The surface this 63-residue minibinder came to cover runs across the strands of a nucleotidyltransferase domain-containing protein from an unclassified Nitrospira, and onto the neighbouring loops and helices. It mixes acidic side chains with aromatic and aliphatic ones. All structures and outcomes here are computed predictions, untested at the bench.

Target sequence: MKNSPWPTEETMMLDHGLSEHQLQVIKETLERFAPAVESVSVFGSRATGAYKSYSDIDLVLYGDLDEETIDRLWTCFQESNLPYKVDIAAYNLVKHPPLKEHIDRFAKPLFLK

Starting binder: SEERMRRLYEAALRQRGEPDARRLMRAYRLIMKYPGEAPESIEERFREAAAFLRAQGVRVPDD

Predicted starting complex, target first:
């Protein structure tokens, strides 16, 4: 683990507390905006393992993203059947230093690539 | 705290309109969750978040 590439199967086994169905909903939602959304990571309590049953899903999106794309993604997640509040950040647009530091330190890829 | 979030949203909506208000509230929620050095109180977190919103051009009431 220490000097190895981060394997994608271990990333899928990350204890984020989301079901396969919930992951599929997230994946399908993000795929509507390909290729602008190149990848997604989870951060916050679901990335550190400190989540509770009601914890938000905190997602950071990578790619050449603009505010309009994030607005549309926000709406898609608000209209989804996911049982948790979804917060999204576009990494290239993050301006709050503590948030960027948390993402840099704790964010983990959500899907295999 | 839900009351303060609602008041901030309403202020942003009145001043900037819905697209900007949604963008600012997304940022605000994340700032409240990730304030950096852990402030001693929820009031300090609100002050930091309000300062951030003011830096983005939103007038935020003191109360």
């Amino acid at each position: 683990m220490k000097n190895s590439p981060w394997p994608t199967e271990e990333t899928m086994m990350l204890d984020h507390g989301l079901s396969e169905h919930q992951l599929q909903v997230i994946k399908e939602t993000l795929e509507r905006f390909a290729p602008a959304v190149e990848s997604v990571s989870v951060f916050g309590s679901r990335a550190t393992g400190a989540y509770k049953s009601y914890s938000d899903i905190d997602l950071v999106l990578y790619g050449d993203l603009d505010e309009e794309t994030i607005d549309r993604l926000w709406t898609c997640f608000q209209e989804s059947n996911l049982p948790y509040k979804v917060d999204i950040a576009a990494y290239n647009l993050v301006k709050h230093p503590p948030l960027k530091e948390h993402i840099d330190r704790f964010a983990k890829p959500l899907f295999l690539k | 705290s839900e009351e303060r979030m609602r008041r901030l949203y309403e202020a942003a909506l009145r001043q900037r309109g819905e697209p900007d208000a949604r963008r600012l509230m997304r940022a605000y929620r994340l700032i409240m969750k990730y304030p950096g050095e852990a402030p001693e109180s929820i009031e300090e977190r609100f002050r930091e978040a309000a300062a951030f919103l003011r830096a983005q051009g939103v007038r935020v009431p003191d109360d």

The starting design, which could not be placed reliably on the target, served as the first running best.

## Trial 1: positions 30 and 34

Leu30 to Ile and Tyr34 to Met: predicted binding held steady versus the running best. Binder position 30 lies in helix 2, and 34 in the loop after it. Neither the branched isoleucine nor the flexible methionine came with a dependable placement, so the starting design stayed.

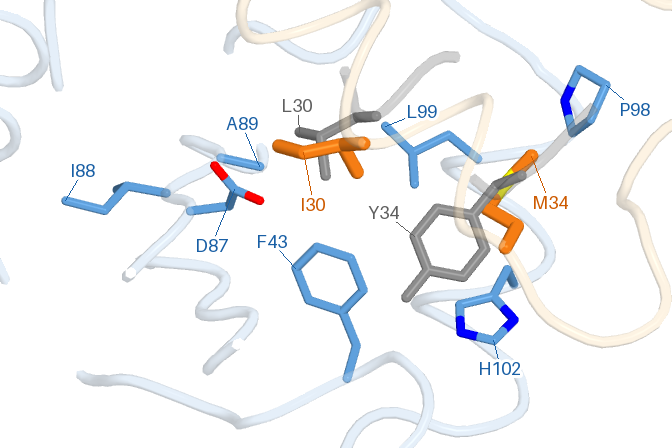
Leu30 to Ile and Tyr34 to Met near target Phe43, Asp87 and Leu99, with old side chains gray, new ones orange and target residues blue. Dashes in these pictures mark polar contacts in a single prediction; the discussion ignores those that don't recur across predictions.

## Trial 2: positions 26 and 29

Next came Arg26 to Ser and Arg29 to Glu, and modelled affinity was about the same. Binder helix 2 lost two positive charges and gained a negative one, but with the docking still uncertain, this said little about charge preferences. The pair was not kept.

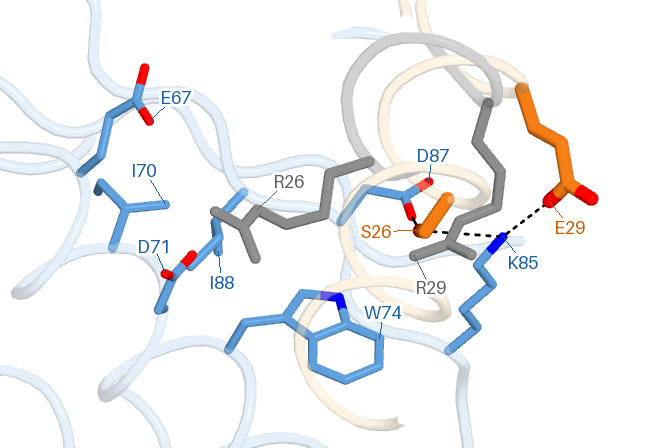
Arg26 to Ser and Arg29 to Glu, with target Asp71, Trp74, Lys85 and Asp87.

## Trial 3: positions 34 and 36

The variant with Tyr34 to Thr and Gly36 to Ile was expected to bind on par with the running best. In the binder's loop, Thr34 now rested against target Pro98 and Leu99, while Ile36 found no lasting partner. That foothold brought no clear gain, and neither mutation was retained.

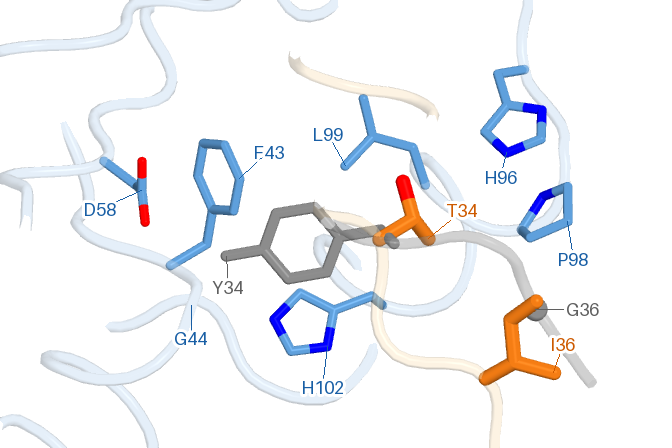
Tyr34 to Thr and Gly36 to Ile, with target Pro98, Leu99 and His102.

## Trial 4: positions 22 and 26

Arg22 to Glu and Arg26 to Tyr: computed binding deteriorated. Both mutations removed positive charge from binder helix 2, which might be unhelpful near an acidic surface. Neither design had a trustworthy placement, however, so contacts could not explain the drop. The starting design remained the running best.

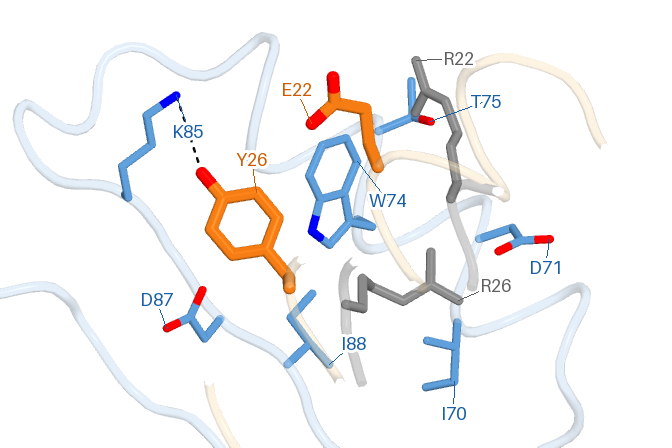
Arg22 to Glu and Arg26 to Tyr, with target Asp71, Trp74 and Asp87.

## Trial 5: positions 30 and 39

With Leu30 to Phe and Pro39 to Ala, predicted affinity improved, and the binder settled into a defined position. Its new Phe30 nestled among target Phe43, Asp58, Asp87, Ile88, Ala89 and Leu99. A broad, rigid ring can cover such a partly nonpolar floor more fully than leucine. Ala39, in the loop, stayed off the target, so Phe30 was the likelier cause, although an effect on loop shape could not be excluded. Both mutations went forward.

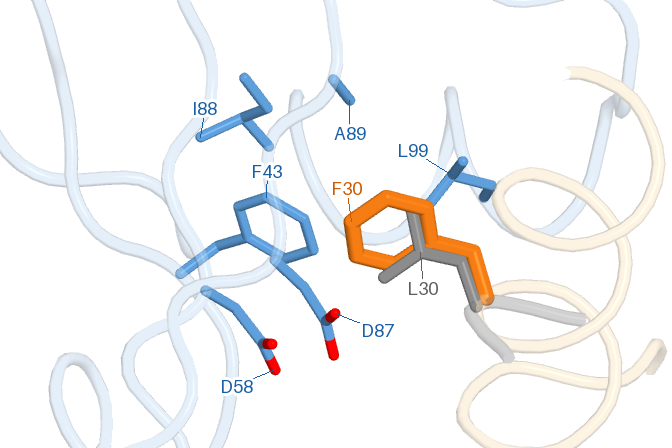
Leu30 to Phe among target Phe43, Asp58, Asp87, Ile88, Ala89 and Leu99.

## Trial 6: positions 30 and 35

The variant with Phe30 to Trp and Pro35 to Arg was predicted to bind more weakly than the running best. Binder Phe30 had been well seated and Pro35 had grazed target Pro98, but now the placement became uncertain again. Tryptophan may have been too bulky, or losing proline may have loosened the loop. The pair was discarded.

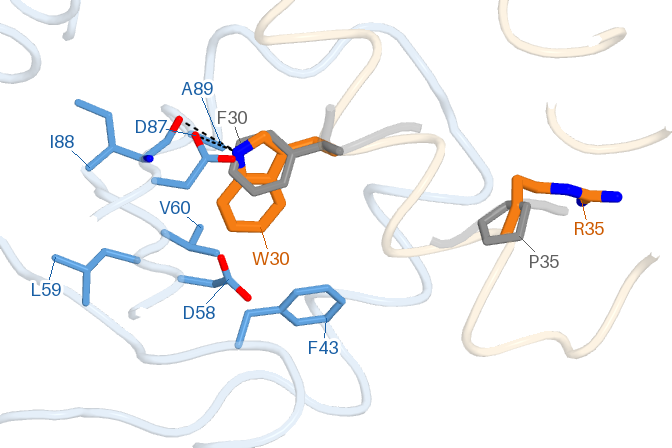
Phe30 to Trp and Pro35 to Arg, with target Phe43, Asp58, Asp87 and Ala89.

## Trial 7: positions 34 and 48

Tyr34 to Ile and Glu48 to Phe: modelled binding declined. Binder Tyr34 had lain against target Phe43, Gly44, Leu99 and His102 while hydrogen bonding to Asp58. Isoleucine, shorter and without a hydroxyl, lost Gly44 and that bond. In helix 3, Phe48 touched target His96 and Pro98 but gave up the glutamate's hydrogen bond to His96. The lost polar contacts plausibly outweighed new salt bridges from binder Arg22 and Arg23, and the variant was dropped.

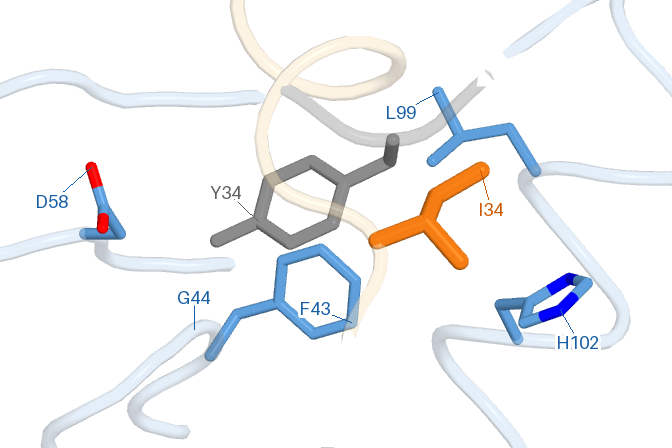
Tyr34 to Ile, with target Phe43, Gly44, Asp58, Leu99 and His102.

## Trial 8: positions 23 and 35

After Arg23 to Phe and Pro35 to Lys, computed affinity fell sharply, and the binder could no longer be docked reliably. Its Arg23, in helix 2, had leaned on target Glu67 and Asp71, forming a salt bridge with the latter that phenylalanine cannot make. Pro35 had also been replaced when the placement dissolved in trial 6, so either mutation could have been responsible. Neither was kept.

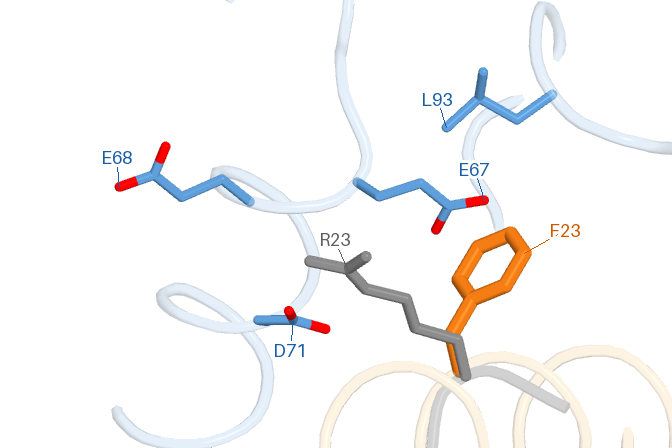
Arg23 to Phe, with the variant laid onto the earlier design's pose beside target Glu67, Glu68 and Asp71.

## Trial 9: positions 33 and 48

The variant with Lys33 to Leu and Glu48 to Lys was expected to bind less well. Binder Lys33, in helix 2, had formed salt bridges with target Asp56, Asp58 and Asp87, a cluster well suited to a positive charge. Leucine made no lasting contact, and Lys48 let go of target His96. Binder Tyr34 also lost its bond to Asp58, though its backbone gained one to His96. Leaving the aspartates unpaired was probably costly, and the running best stood.

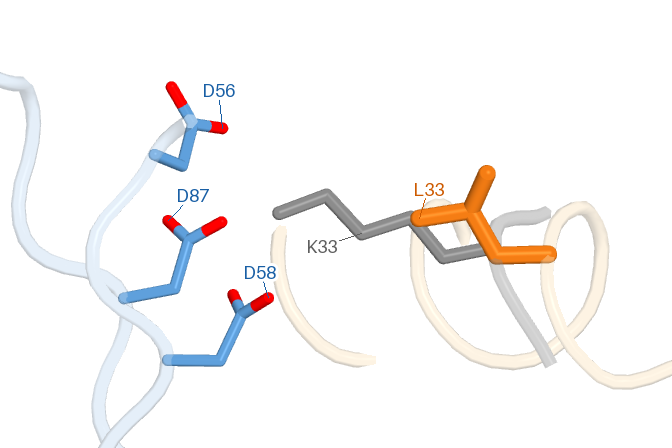
Lys33 to Leu beside target Asp56, Asp58 and Asp87.

## Trial 10: positions 31 and 37

Ile31 to Val and Glu37 to Pro: predicted binding improved. In binder helix 2, the smaller valine kept isoleucine's contact with target His96, while loop position 37 stayed clear of the target. The new feature was a hydrogen bond from the binder's Tyr34 backbone to His96. Valine may have allowed a closer approach, or proline may have steadied the loop, though the same bond had not been enough in trial 9. Both mutations joined the running best.

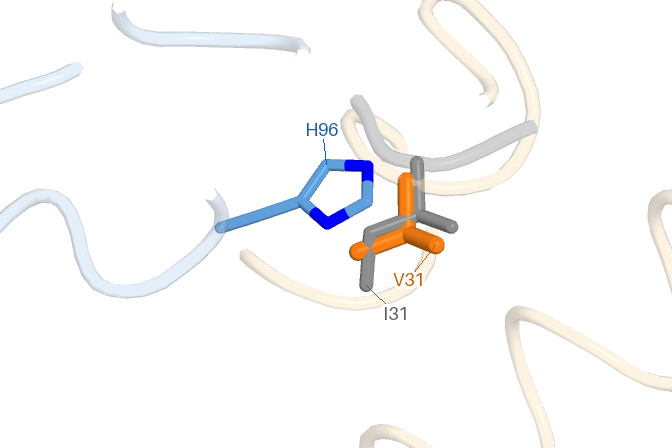
Ile31 to Val next to target His96.

## Trial 11: positions 26 and 52

With Arg26 to Trp and Phe52 to Thr, modelled affinity worsened greatly. Binder Arg26 had both formed a salt bridge with target Asp71 and lain against Trp74; tryptophan kept only the Trp74 contact. In helix 3, Phe52 had covered target Lys95 and His96, whereas the small threonine merely brushed His96. Contacts gained by nearby binder arginines apparently could not offset weakening two separate areas, and the pair was set aside.

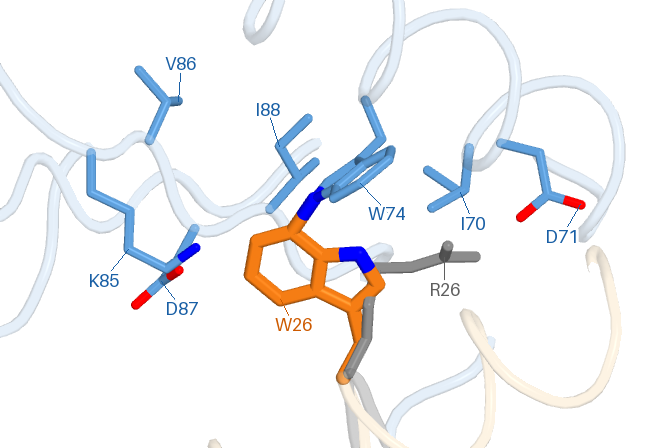
Arg26 to Trp, with target Asp71, Trp74 and Asp87.

## Trial 12: positions 12 and 48

The variant with Ala12 to Leu and Glu48 to Met was predicted to bind more strongly, and it became the running best. The contacts did not explain why. Binder position 12, in helix 1, had no steady target contact either way. Glu48 by now only skimmed target His96 and Pro98, and methionine only skimmed His96. Better packing within the binder, or less negative charge facing an acidic target, were possibilities.

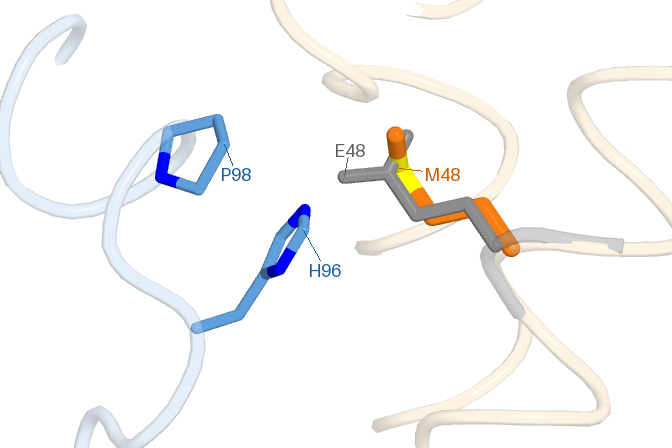
Glu48 to Met near target His96 and Pro98.

## Trial 13: positions 34 and 48

Tyr34 to Phe and Met48 to Gln: computed binding deteriorated, and neither mutation was kept. Binder Phe34 preserved the ring contacts with target Phe43, Gly44, Leu99 and His102, plus the backbone bond to His96. What it lacked was the hydroxyl that bonded to Asp58. This suggested that the hydroxyl mattered, although Gln48 also lost its light touch on His96 and may have shared the cost.

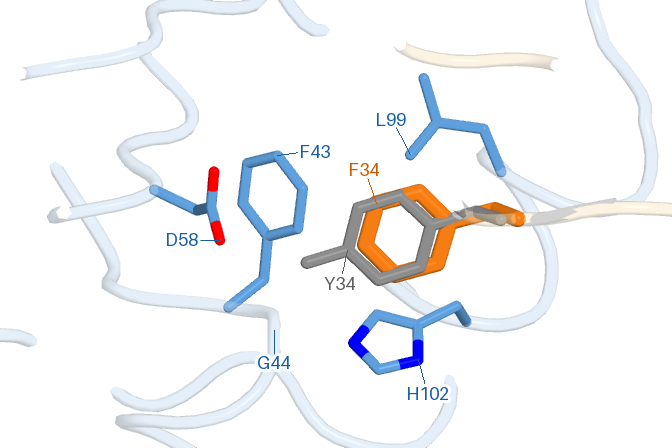
Tyr34 to Phe, with target Phe43, Gly44, Asp58, Leu99 and His102.

## Trial 14: positions 23 and 30

After Arg23 to Asp and Phe30 to Met, predicted affinity dropped steeply and the binder shifted on the target. The charge reversal at binder position 23 ended the salt bridge to target Asp71 and put a negative charge near Glu67, although the aspartate did pair with Lys95. Met30 retained target Phe43 and Leu99 but lost Asp87, Ile88 and Ala89. Repulsion and a poorly filled site probably both contributed, and the variant was dropped.

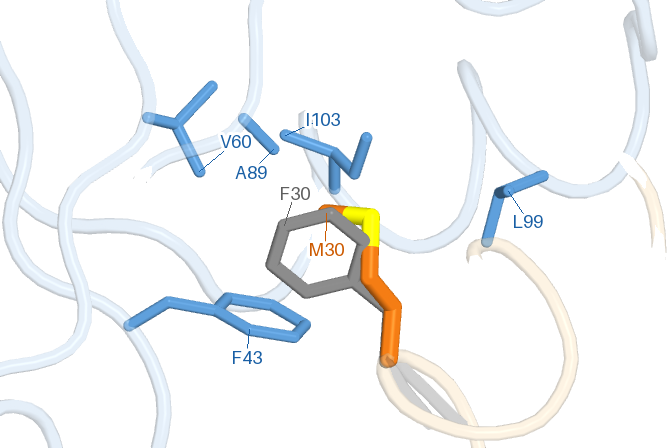
Phe30 to Met, with the old binder laid onto the new pose near target Phe43, Ala89 and Leu99.

## Trial 15: positions 36 and 52

The variant with Gly36 to Glu and Phe52 to Arg was expected to bind far more weakly. In the binder's loop, Glu36 made fuller contact with target Pro98 than glycine had. Arg52, however, left target Lys95 and only grazed His96, much as threonine had, suggesting that this spot favored a flat ring. Binder Arg26 also lost Trp74, and Tyr34 lost Gly44. Despite new salt bridges elsewhere, the pair was not kept.

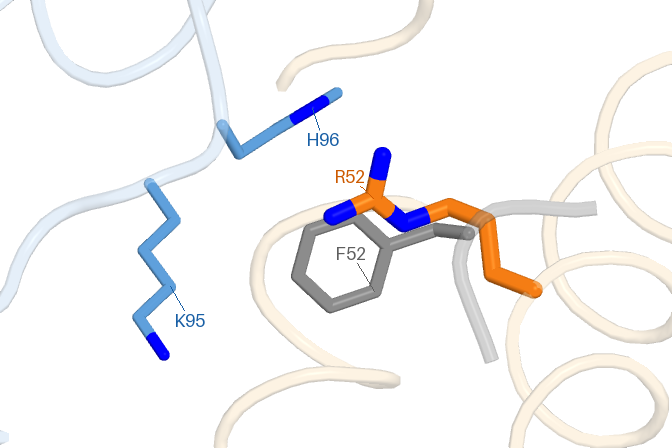
Phe52 to Arg beside target Lys95 and His96.

## Trial 16: positions 26 and 30

Arg26 to Gly and Phe30 to Leu: modelled binding fell far below the running best, which stayed in place. Binder Gly26 had no side chain to reach target Asp71 and hardly met Trp74; glycine also tends to destabilize helices. Leu30 held target Phe43, Asp87 and Leu99 but missed Ile88 and Ala89. Binder Asp20 also came near the like-charged target Asp71. Any of these could have contributed.

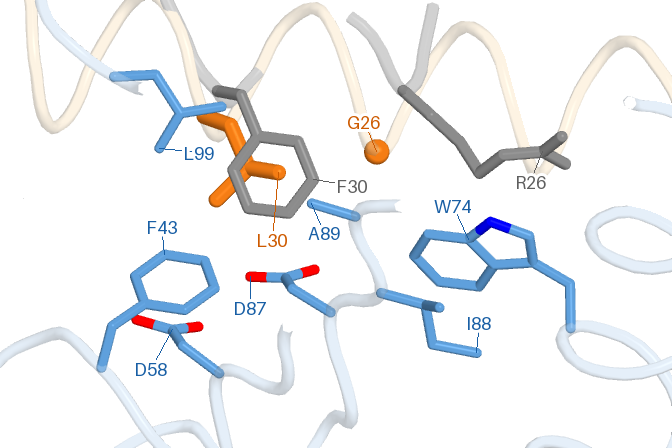
Arg26 to Gly and Phe30 to Leu, with target Phe43, Trp74, Asp87, Ile88, Ala89 and Leu99.

## Trial 17: positions 26 and 56

With Arg26 to Leu and Gln56 to Asp, computed affinity worsened. Binder Leu26 touched target Asp87 in place of Asp71 and Trp74, while Asp56, in binder helix 3, lost the glutamine's faint contact with target Lys95. Binder Arg22 took over Trp74, and Arg23 and Arg29 gained salt bridges, but these apparently did not make up for Arg26. Both mutations were left behind.

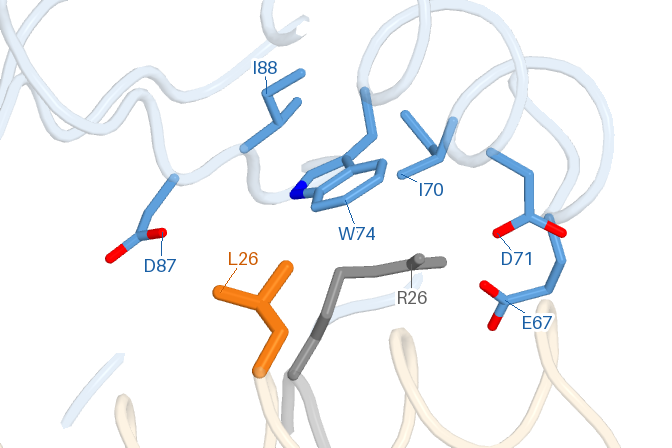
Arg26 to Leu, with target Asp71, Trp74 and Asp87.

## Trial 18: positions 30 and 48

The variant with Phe30 to Leu and Met48 to Phe was predicted to bind much more weakly and was not kept. Binder Leu30 reached only target Asp87 and Leu99, losing Phe43, Ile88 and Ala89, while Phe48 had no steady contact. Since Met48 had only brushed target His96, the missing ring at position 30 was the likelier cause.

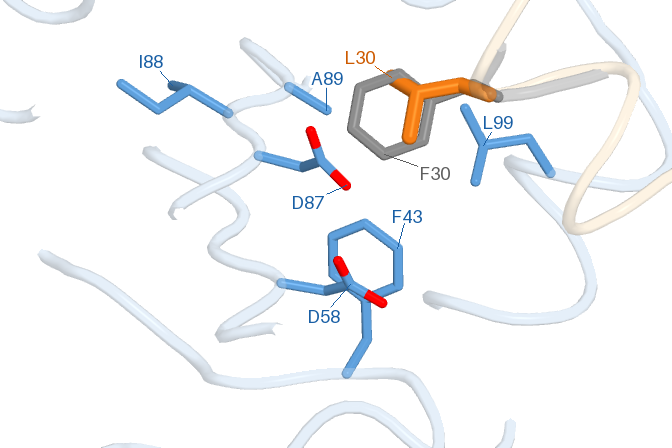
Phe30 to Leu among target Phe43, Asp87, Ile88, Ala89 and Leu99.

## The overall best design

The best design came from trial 12 and carried Ala12 to Leu, Leu30 to Phe, Ile31 to Val, Glu37 to Pro, Pro39 to Ala and Glu48 to Met. It had a confidently modelled interface and was predicted to bind far better than the start.

Final binder: SEERMRRLYEALLRQRGEPDARRLMRAYRFVMKYPGPAAESIEERFRMAAAFLRAQGVRVPDD

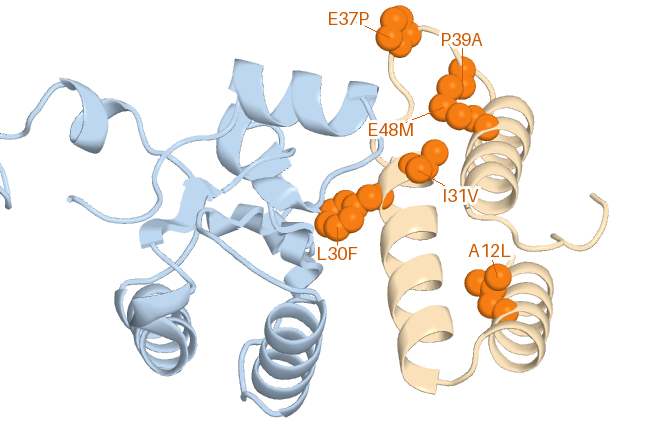
The whole final complex, with the target pale blue, the binder pale orange and side chains that differ from the start as orange spheres.

Mutations always came in pairs, so individual roles remained inferences. The predictions favored three aromatic binder residues: Phe30 among target Phe43, Asp87, Ile88, Ala89 and Leu99; Tyr34 against Phe43, Gly44, Leu99 and His102, with its hydroxyl reaching Asp58; and Phe52 over Lys95 and His96. A compact Val31 also met target His96, as did the Tyr34 backbone.

Around these, the predictions favored positive binder side chains facing the target's acids: Arg23 by Glu67 and Asp71, Arg26 between Asp71 and Trp74, and Lys33 at Asp56, Asp58 and Asp87. They argued against neutralizing or reversing those charges, using a slimmer or bulkier side chain at position 30, removing the hydroxyl at 34 or the ring at 52, and, less certainly, replacing Pro35.